# Side-chain swaps in a minibinder against the arginine repressor

The target was the arginine repressor from Gammaproteobacteria.

Target sequence: MDNRDVVSGHRKLALLQLLQQDPDYSINDTLLQQLLAAQGHGVSIAVVRADMAWLEQLSLLSISYLPGCYVAVLRSEGLDVASGISVVPGIARPRPV

Starting binder sequence: SLSTDEVFEVIKKFKHVLGFPTVTPDEYREMIKILRKIRSEHSGPLRRYISIFIKMVELFLNRPPGEPYDPQRLGELLQELQEAHKKVKAAQ

Structure prediction before any mutation:
């Protein structure tokens, strides 16, 4: 596993955990980019959207489309990964509290 | 006046478009106007929840065009919003 795979796995976990923390389990791509940057994952909007698409293909979230924006909506499968109940290759495991 | 659930729906819809390049300063001002009207009709934890969300919208209104948002301040406000949401739910 190279360094890019490890970094990407931690970013994908962080994205799911941001959705888990949101009262509506949904955050648009622009806000996700800024919130990820606050957690040390400063990436372009294209990378955020690629992460969203990758996670949607695994059924961990769904993407709701509004004019000019993409909204990530957490699914129960993604909640399980964010909390550590499920393990998915390519996504980091949550740290013990 | 709106119920707690109706307030949540308003805030959810506004939150879904925060930060989009197509949202104008006038649209942010209109969101704040609407939120202040709603806030004036409520008290307790729900009033606080609305107040925190107004601060989030103000963060986007008050940024110079083309400059990055302050990710630390946005994260802090989102955390405050999440905690305030829990208090609204606990009071129901």
């Amino acid at each position: 596993m190279d360094n890019r795979d490890v970094v990407s796995g931690h970013r994908k976990l962080a994205l799911l955990q941001l959705l888990q923390q949101d009262p509506d389990y949904s955050i648009n791509d622009t806000l996700l980019q800024q919130l990820l940057a606050a957690q040390g994952h400063g990436v372009s909007i294209a990378v955020v959207r690629a992460d969203m698409a990758w996670l949607e293909q695994l059924s961990l979230l769904s993407i709701s489309y509004l004019p000019g924006c993409y909204v990530a909506v957490l699914r129960s499968e993604g909640l399980d990964v964010a909390s550590g109940i499920s393990v998915v290759p390519g996504i980091a495991r949550p740290r013990p509290v | 006046s709106l119920s707690t659930d109706e307030v949540f729906e308003v805030i959810k819809k506004f939150k879904h478009v925060l930060g989009f390049p197509t949202v104008t300063p006038d649209e942010y001002r209109e969101m704040i106007k609407i939120l202040r009207k709603i806030r004036s009709e409520h008290s307790g934890p729900l009033r606080r929840y609305i107040s925190i969300f107004i601060k989030m919208v103000e963060l986007f209104l008050n940024r110079p065009p083309g400059e990055p948002y302050d990710p630390q301040r946005l994260g802090e406000l989102l955390q405050e919003l999440q905690e305030a949401h829990k208090k609204v739910k606990a009071a129901q």

All structures and binding effects described here were predicted by computation, not measured.

## L78F

The first swap put phenylalanine in place of L78, which lay in binder helix 4 against target L35. Predicted affinity was much higher, and this mutant became the current lead. The ring kept that contact and also reached target L18, D22 and I27, probably filling a largely nonpolar hollow that leucine had left partly empty.

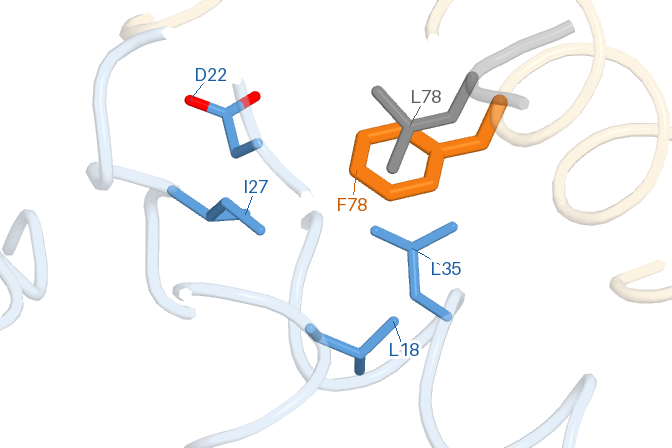
L78F with target L18, D22, I27 and L35; the old side chain is gray, the new one orange and target residues blue. Here and below, any dashes link polar atoms that lie close in one sampled model; the text goes by what most predictions agree on, which may be fewer bonds.

## K15Y

In binder helix 1, K15 formed salt bridges with target D22 and D24 and a hydrogen bond to the S26 backbone. With tyrosine there, the mutant ranked far worse. Y15 hydrogen-bonded to target D22 and touched L31, but a neutral ring apparently could not replace a positive charge beside these acidic residues.

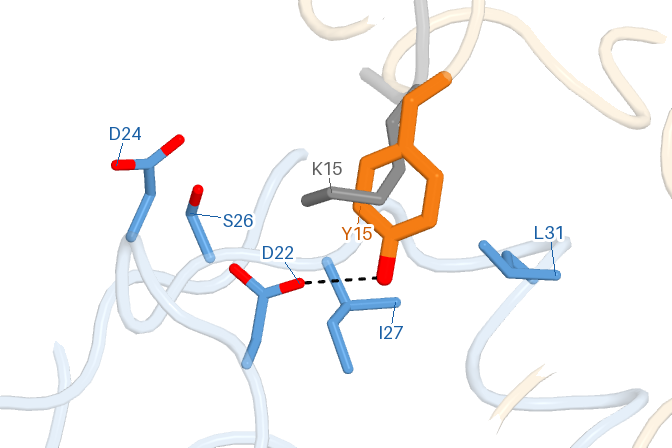
K15Y with target D22, D24, S26, I27 and L31.

## F20L

The binder's loop residue F20, resting against target G68 and C69, was changed to leucine. Predicted affinity hardly moved, so the current lead stood. Leucine touched only C69, suggesting that the ring's contact with G68 contributed little overall.

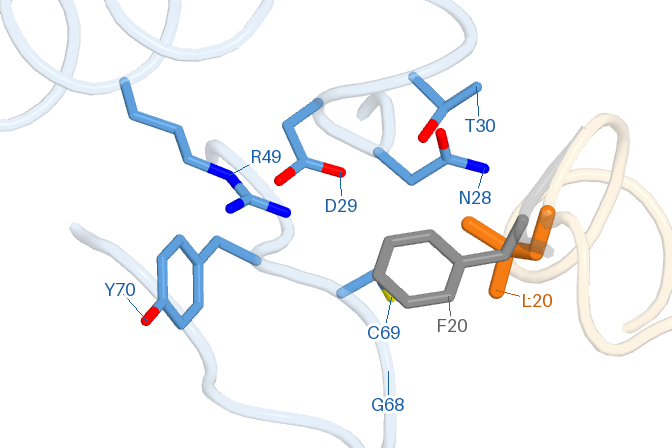
F20L among target residues including T30, G68 and C69.

## V17T

Threonine replaced V17, a helix 1 residue that only grazed target N28 and C69. The mutant ranked about the same and was set aside. T17 still brushed N28, and binder Q72 gained a hydrogen bond to the target's A38 backbone. So marginal a position seemed to tolerate a hydroxyl in place of a methyl group.

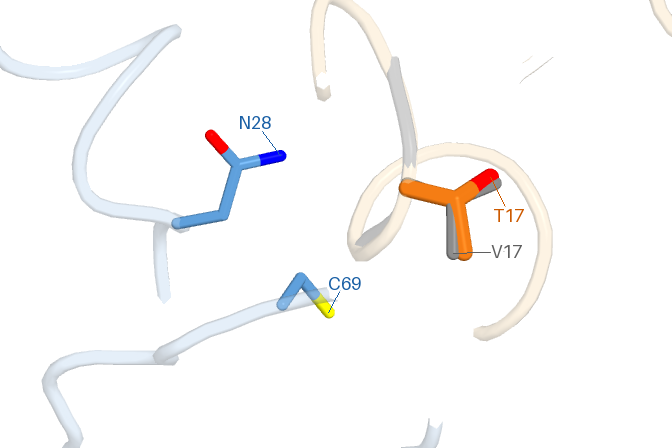
V17T beside target N28 and C69.

## F78R

Binder F78, nestled among target L18, D22, I27 and L35, was swapped for arginine. The modelled interaction got much weaker. Arginine hydrogen-bonded to the backbone of target L18 and still met L35, but lost the ring's other contacts. Partly burying a charge among nonpolar residues was probably costly too.

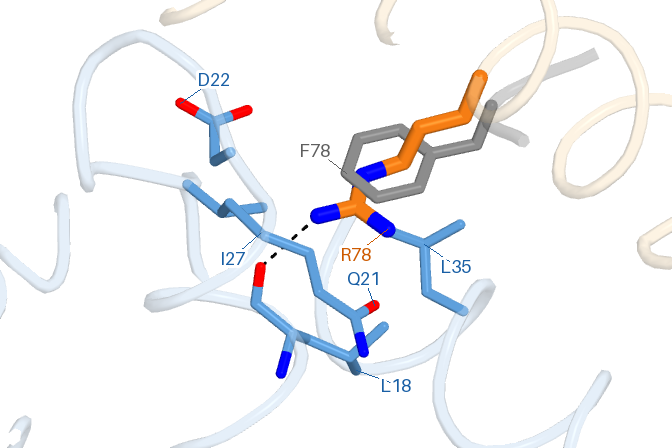
F78R with target L18, Q21, D22, I27 and L35.

## V17F and P71V

This mutant combined phenylalanine at binder V17, which skimmed target N28 and C69, with valine at helix 4 residue P71, which touched target A37 and A38. Predicted binding was essentially unchanged, and neither swap was kept. F17 lightly brushed target N28 and L66, while the new valine added target Q34. Binder K15 lost its salt bridge to target D24, so small gains and losses may have cancelled.

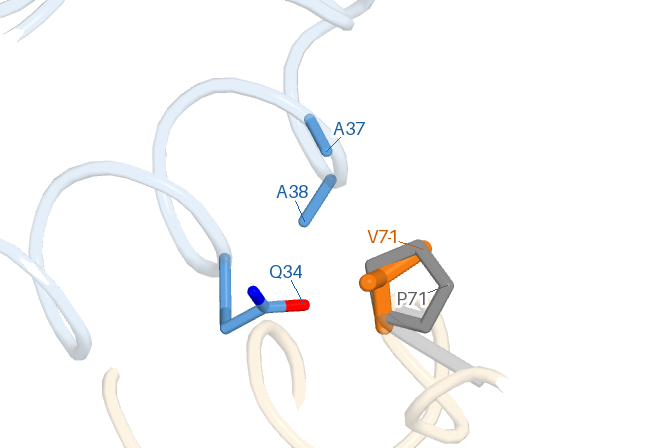
P71V with target Q34, A37 and A38.

## G19E

Glutamate replaced G19, a binder loop residue in faint contact with target T30. This mutant was predicted to bind far more weakly. E19 lay against target Q34 and hydrogen-bonded to it, while binder K15 lost its bridge to D24. The loop may have needed glycine's small size or backbone freedom more than a new bond.

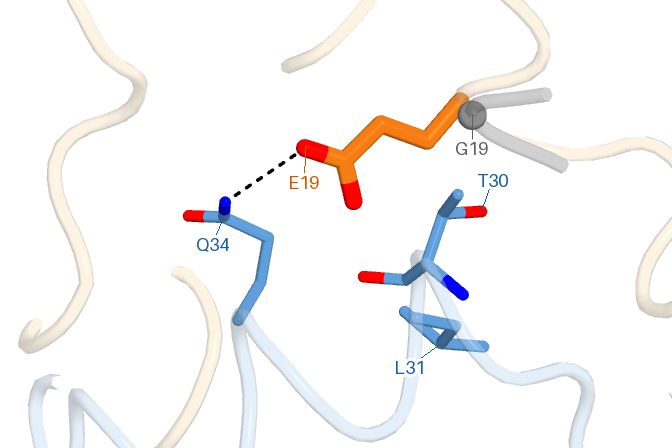
G19E with target T30, L31 and Q34.

## K12N

K12, in binder helix 1, leaned on target D24 and was changed to asparagine. Predicted affinity was lower. N12 still touched D24, but the salt bridge from binder K15 to that residue disappeared. Removing a positive charge plausibly made the helix a poorer match for the target's acidic loop.

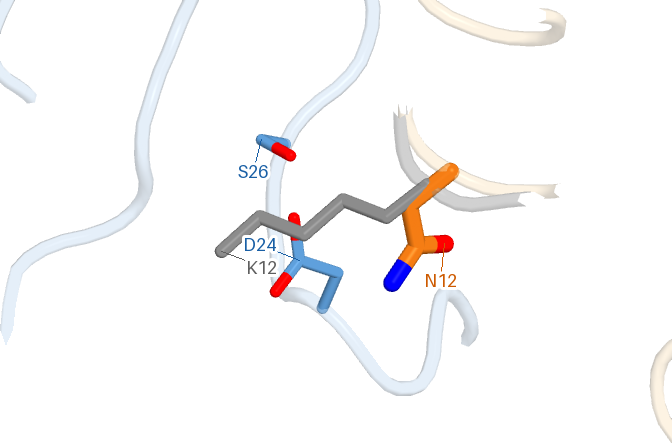
K12N near target D24 and S26.

## V17T and P71L

Binder V17, at the fringe of target N28 and C69, became threonine, while P71, against target A37 and A38, became leucine. The pair ranked better, and both swaps entered the current lead. T17 only grazed N28, whereas L71 spanned target Q34, A37 and A38. Because V17T alone had been neutral, leucine was the likelier contributor. Valine had reached the same residues without benefit in the V17F mutant, so leucine's longer side chain may have fitted more closely.

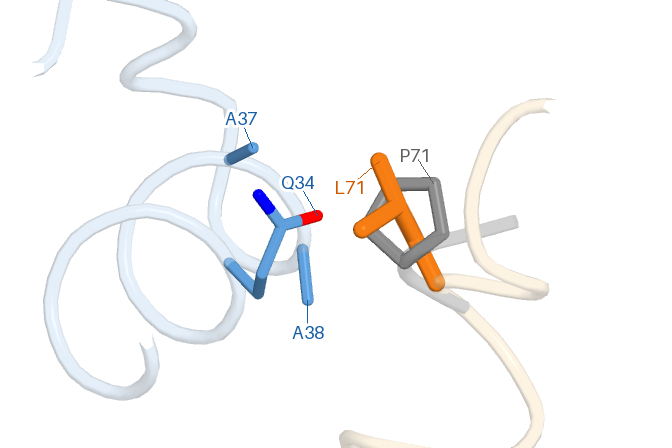
P71L with target Q34, A37 and A38.

## K15H

Histidine was tried at binder K15, the partner of target D22, D24 and the S26 backbone. The swap was predicted to diminish binding sharply. H15 hydrogen-bonded to target D22 and touched I27 and L31, but made no salt bridges. Like tyrosine, histidine is mostly uncharged, which again pointed to a need for positive charge here.

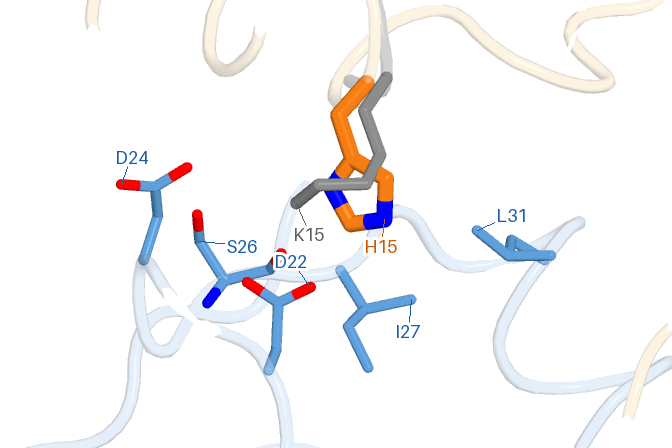
K15H with target D22, D24, S26, I27 and L31.

## T22H

The binder's loop residue T22, which just reached target G68, became histidine. The ranking stayed about level, and threonine was retained. H22 found no lasting contact with the target, and there had probably been little to lose.

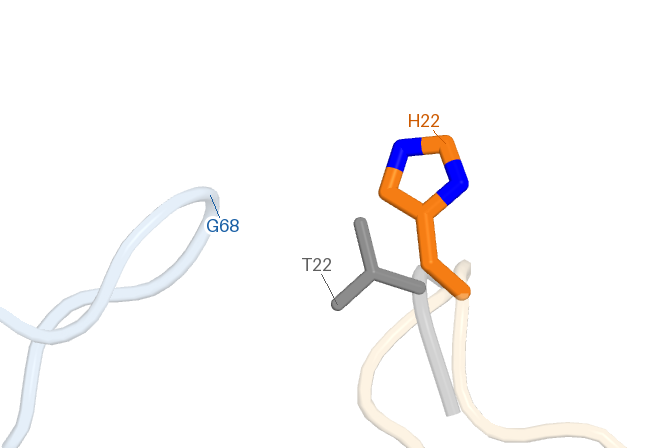
T22H near target G68.

## G19Q and L74Y

Glutamine replaced binder G19, at the edge of target T30, and tyrosine replaced L74, which sat in helix 4 against target L31, Q34 and L35. The mutant ranked far worse. It could not be placed reliably on the target, so its contacts were unknown. Crowding at either site was plausible, but neither swap could be singled out.

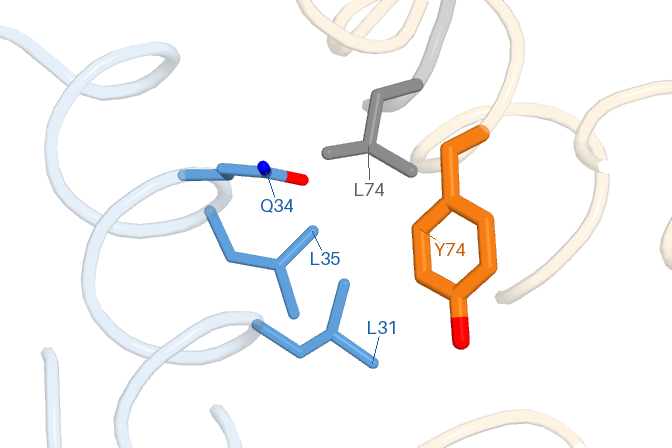
L74Y with target L31, Q34 and L35.

## F20A

Binder F20, still against target G68 and C69, was cut back to alanine. The mutant was predicted to bind more tightly and became the current lead. A20 kept the C69 contact, binder T22 gained a hydrogen bond to the target's P67 backbone, and binder L81 met target P23. Removing bulk may have let the loop settle closer, something the earlier leucine was perhaps too large to allow.

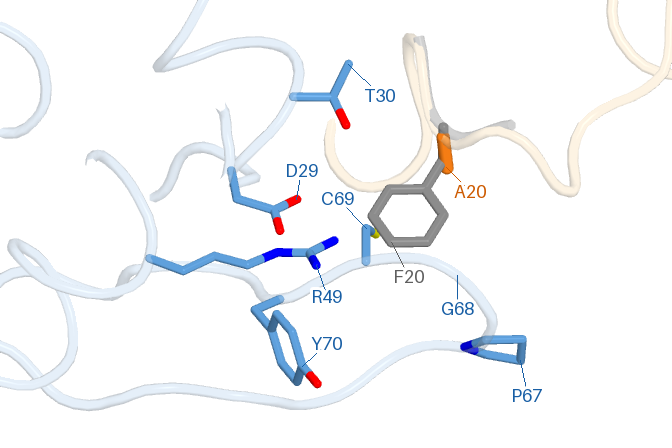
F20A among target residues including P67, G68 and C69.

## L74W

Tryptophan took the place of binder L74 against target L31, Q34 and L35. Predicted affinity fell steeply. W74 retained only L31, while binder F78 lost target L18 and binder L81 lost target P23. The large ring probably pushed helix 4 out of position.

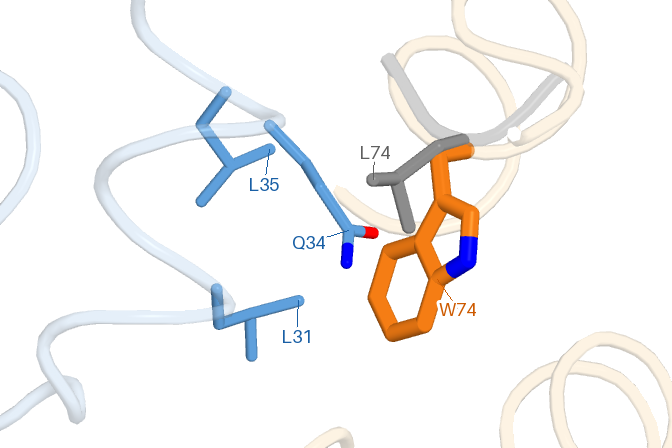
L74W with target L31, Q34 and L35.

## L81F

Further along binder helix 4, L81 touched target P23 and was swapped for phenylalanine. The modelled interaction was about as strong as before, so leucine stayed. F81 also touched only P23, with some reshuffling of contacts at binder K15 and F78. The extra bulk apparently found nothing more to fill.

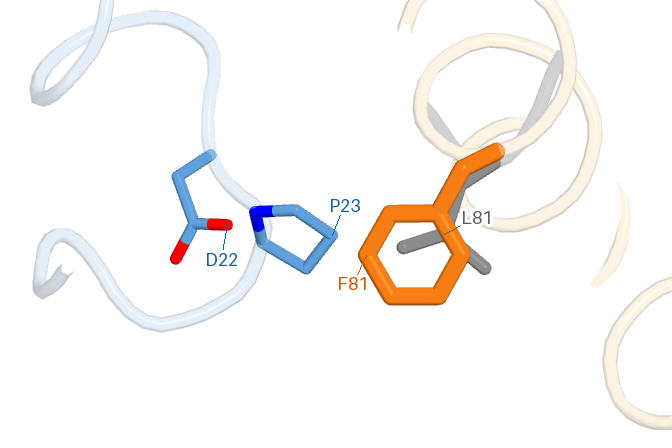
L81F beside target D22 and P23.

## F60H

F60, in binder helix 3, rested on target L31 and was changed to histidine. Predicted affinity was similar, and the swap was not adopted. H60 instead touched and hydrogen-bonded to target Q34, and binder Y49 met target P23. These gains may have offset the lost nonpolar contact.

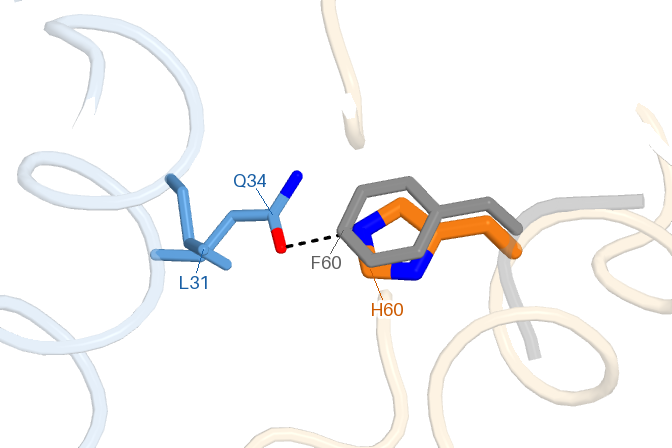
F60H with target L31 and Q34.

## Y69N

Asparagine replaced Y69, a binder loop residue lying against target Q34. The mutant ranked alongside the current lead without displacing it. N69 hydrogen-bonded to Q34, which binder F60 now also touched, suggesting a roughly even trade.

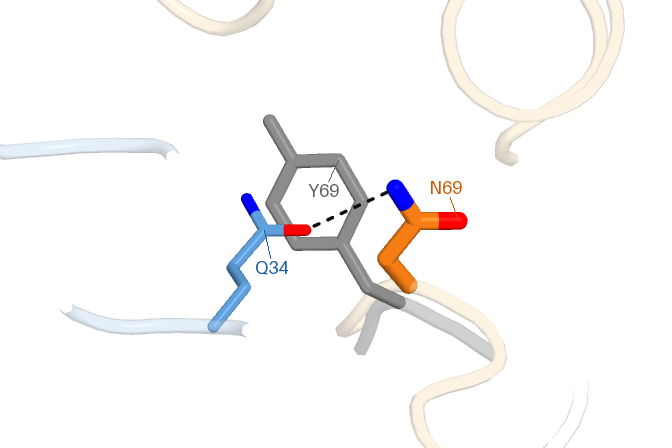
Y69N beside target Q34.

## G19Q

Binder G19, in glancing contact with target T30, was changed to glutamine, this time alone. The modelled interaction got weaker, and glycine stayed. Q19 lay against T30, and the backbones of binder Q19 and L18 hydrogen-bonded to it, but binder L81 lost target P23. The added bonds did not explain the decline; as with glutamate, a side chain may have strained the loop.

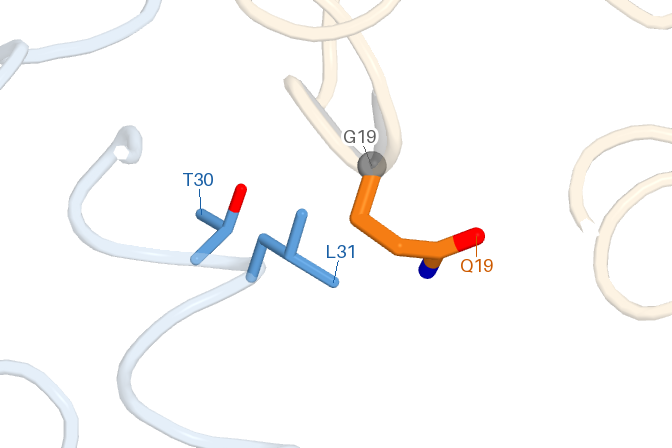
G19Q with target T30 and L31.

## The best design and what the target wants

The best design carried V17T, F20A, P71L and L78F. It ranked far better than the start, and its interface was predicted with confidence.

Final binder sequence: SLSTDEVFEVIKKFKHTLGAPTVTPDEYREMIKILRKIRSEHSGPLRRYISIFIKMVELFLNRPPGEPYDLQRLGELFQELQEAHKKVKAAQ

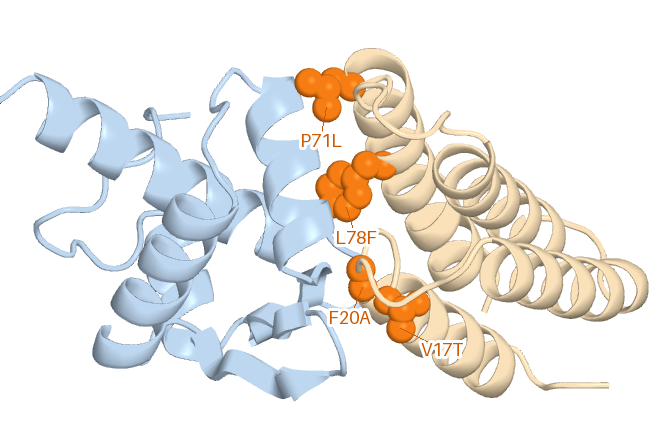
The final complex, with the target pale blue, the binder pale orange and side chains that differ from the start as orange spheres.

The predictions favored a binder whose helix 4 presented well-fitted nonpolar side chains: phenylalanine at 78 against target L18, I27 and L35, leucine at 74 against target L31, Q34 and L35, and probably leucine at 71 near target A37 and A38. On binder helix 1 they favored lysine at 12 and especially at 15, facing the acidic loop that holds target D22 and D24. In the binder loop that follows, they preferred small residues, glycine at 19 and alanine at 20.

Binder positions 17, 22, 60, 69 and 81 appeared tolerant of the swaps tried. The changes predicted to be worth avoiding were arginine at 78, a bulky aromatic at 74, loss of either lysine's charge, and a long side chain at 19, even where the new residue brought a hydrogen bond of its own.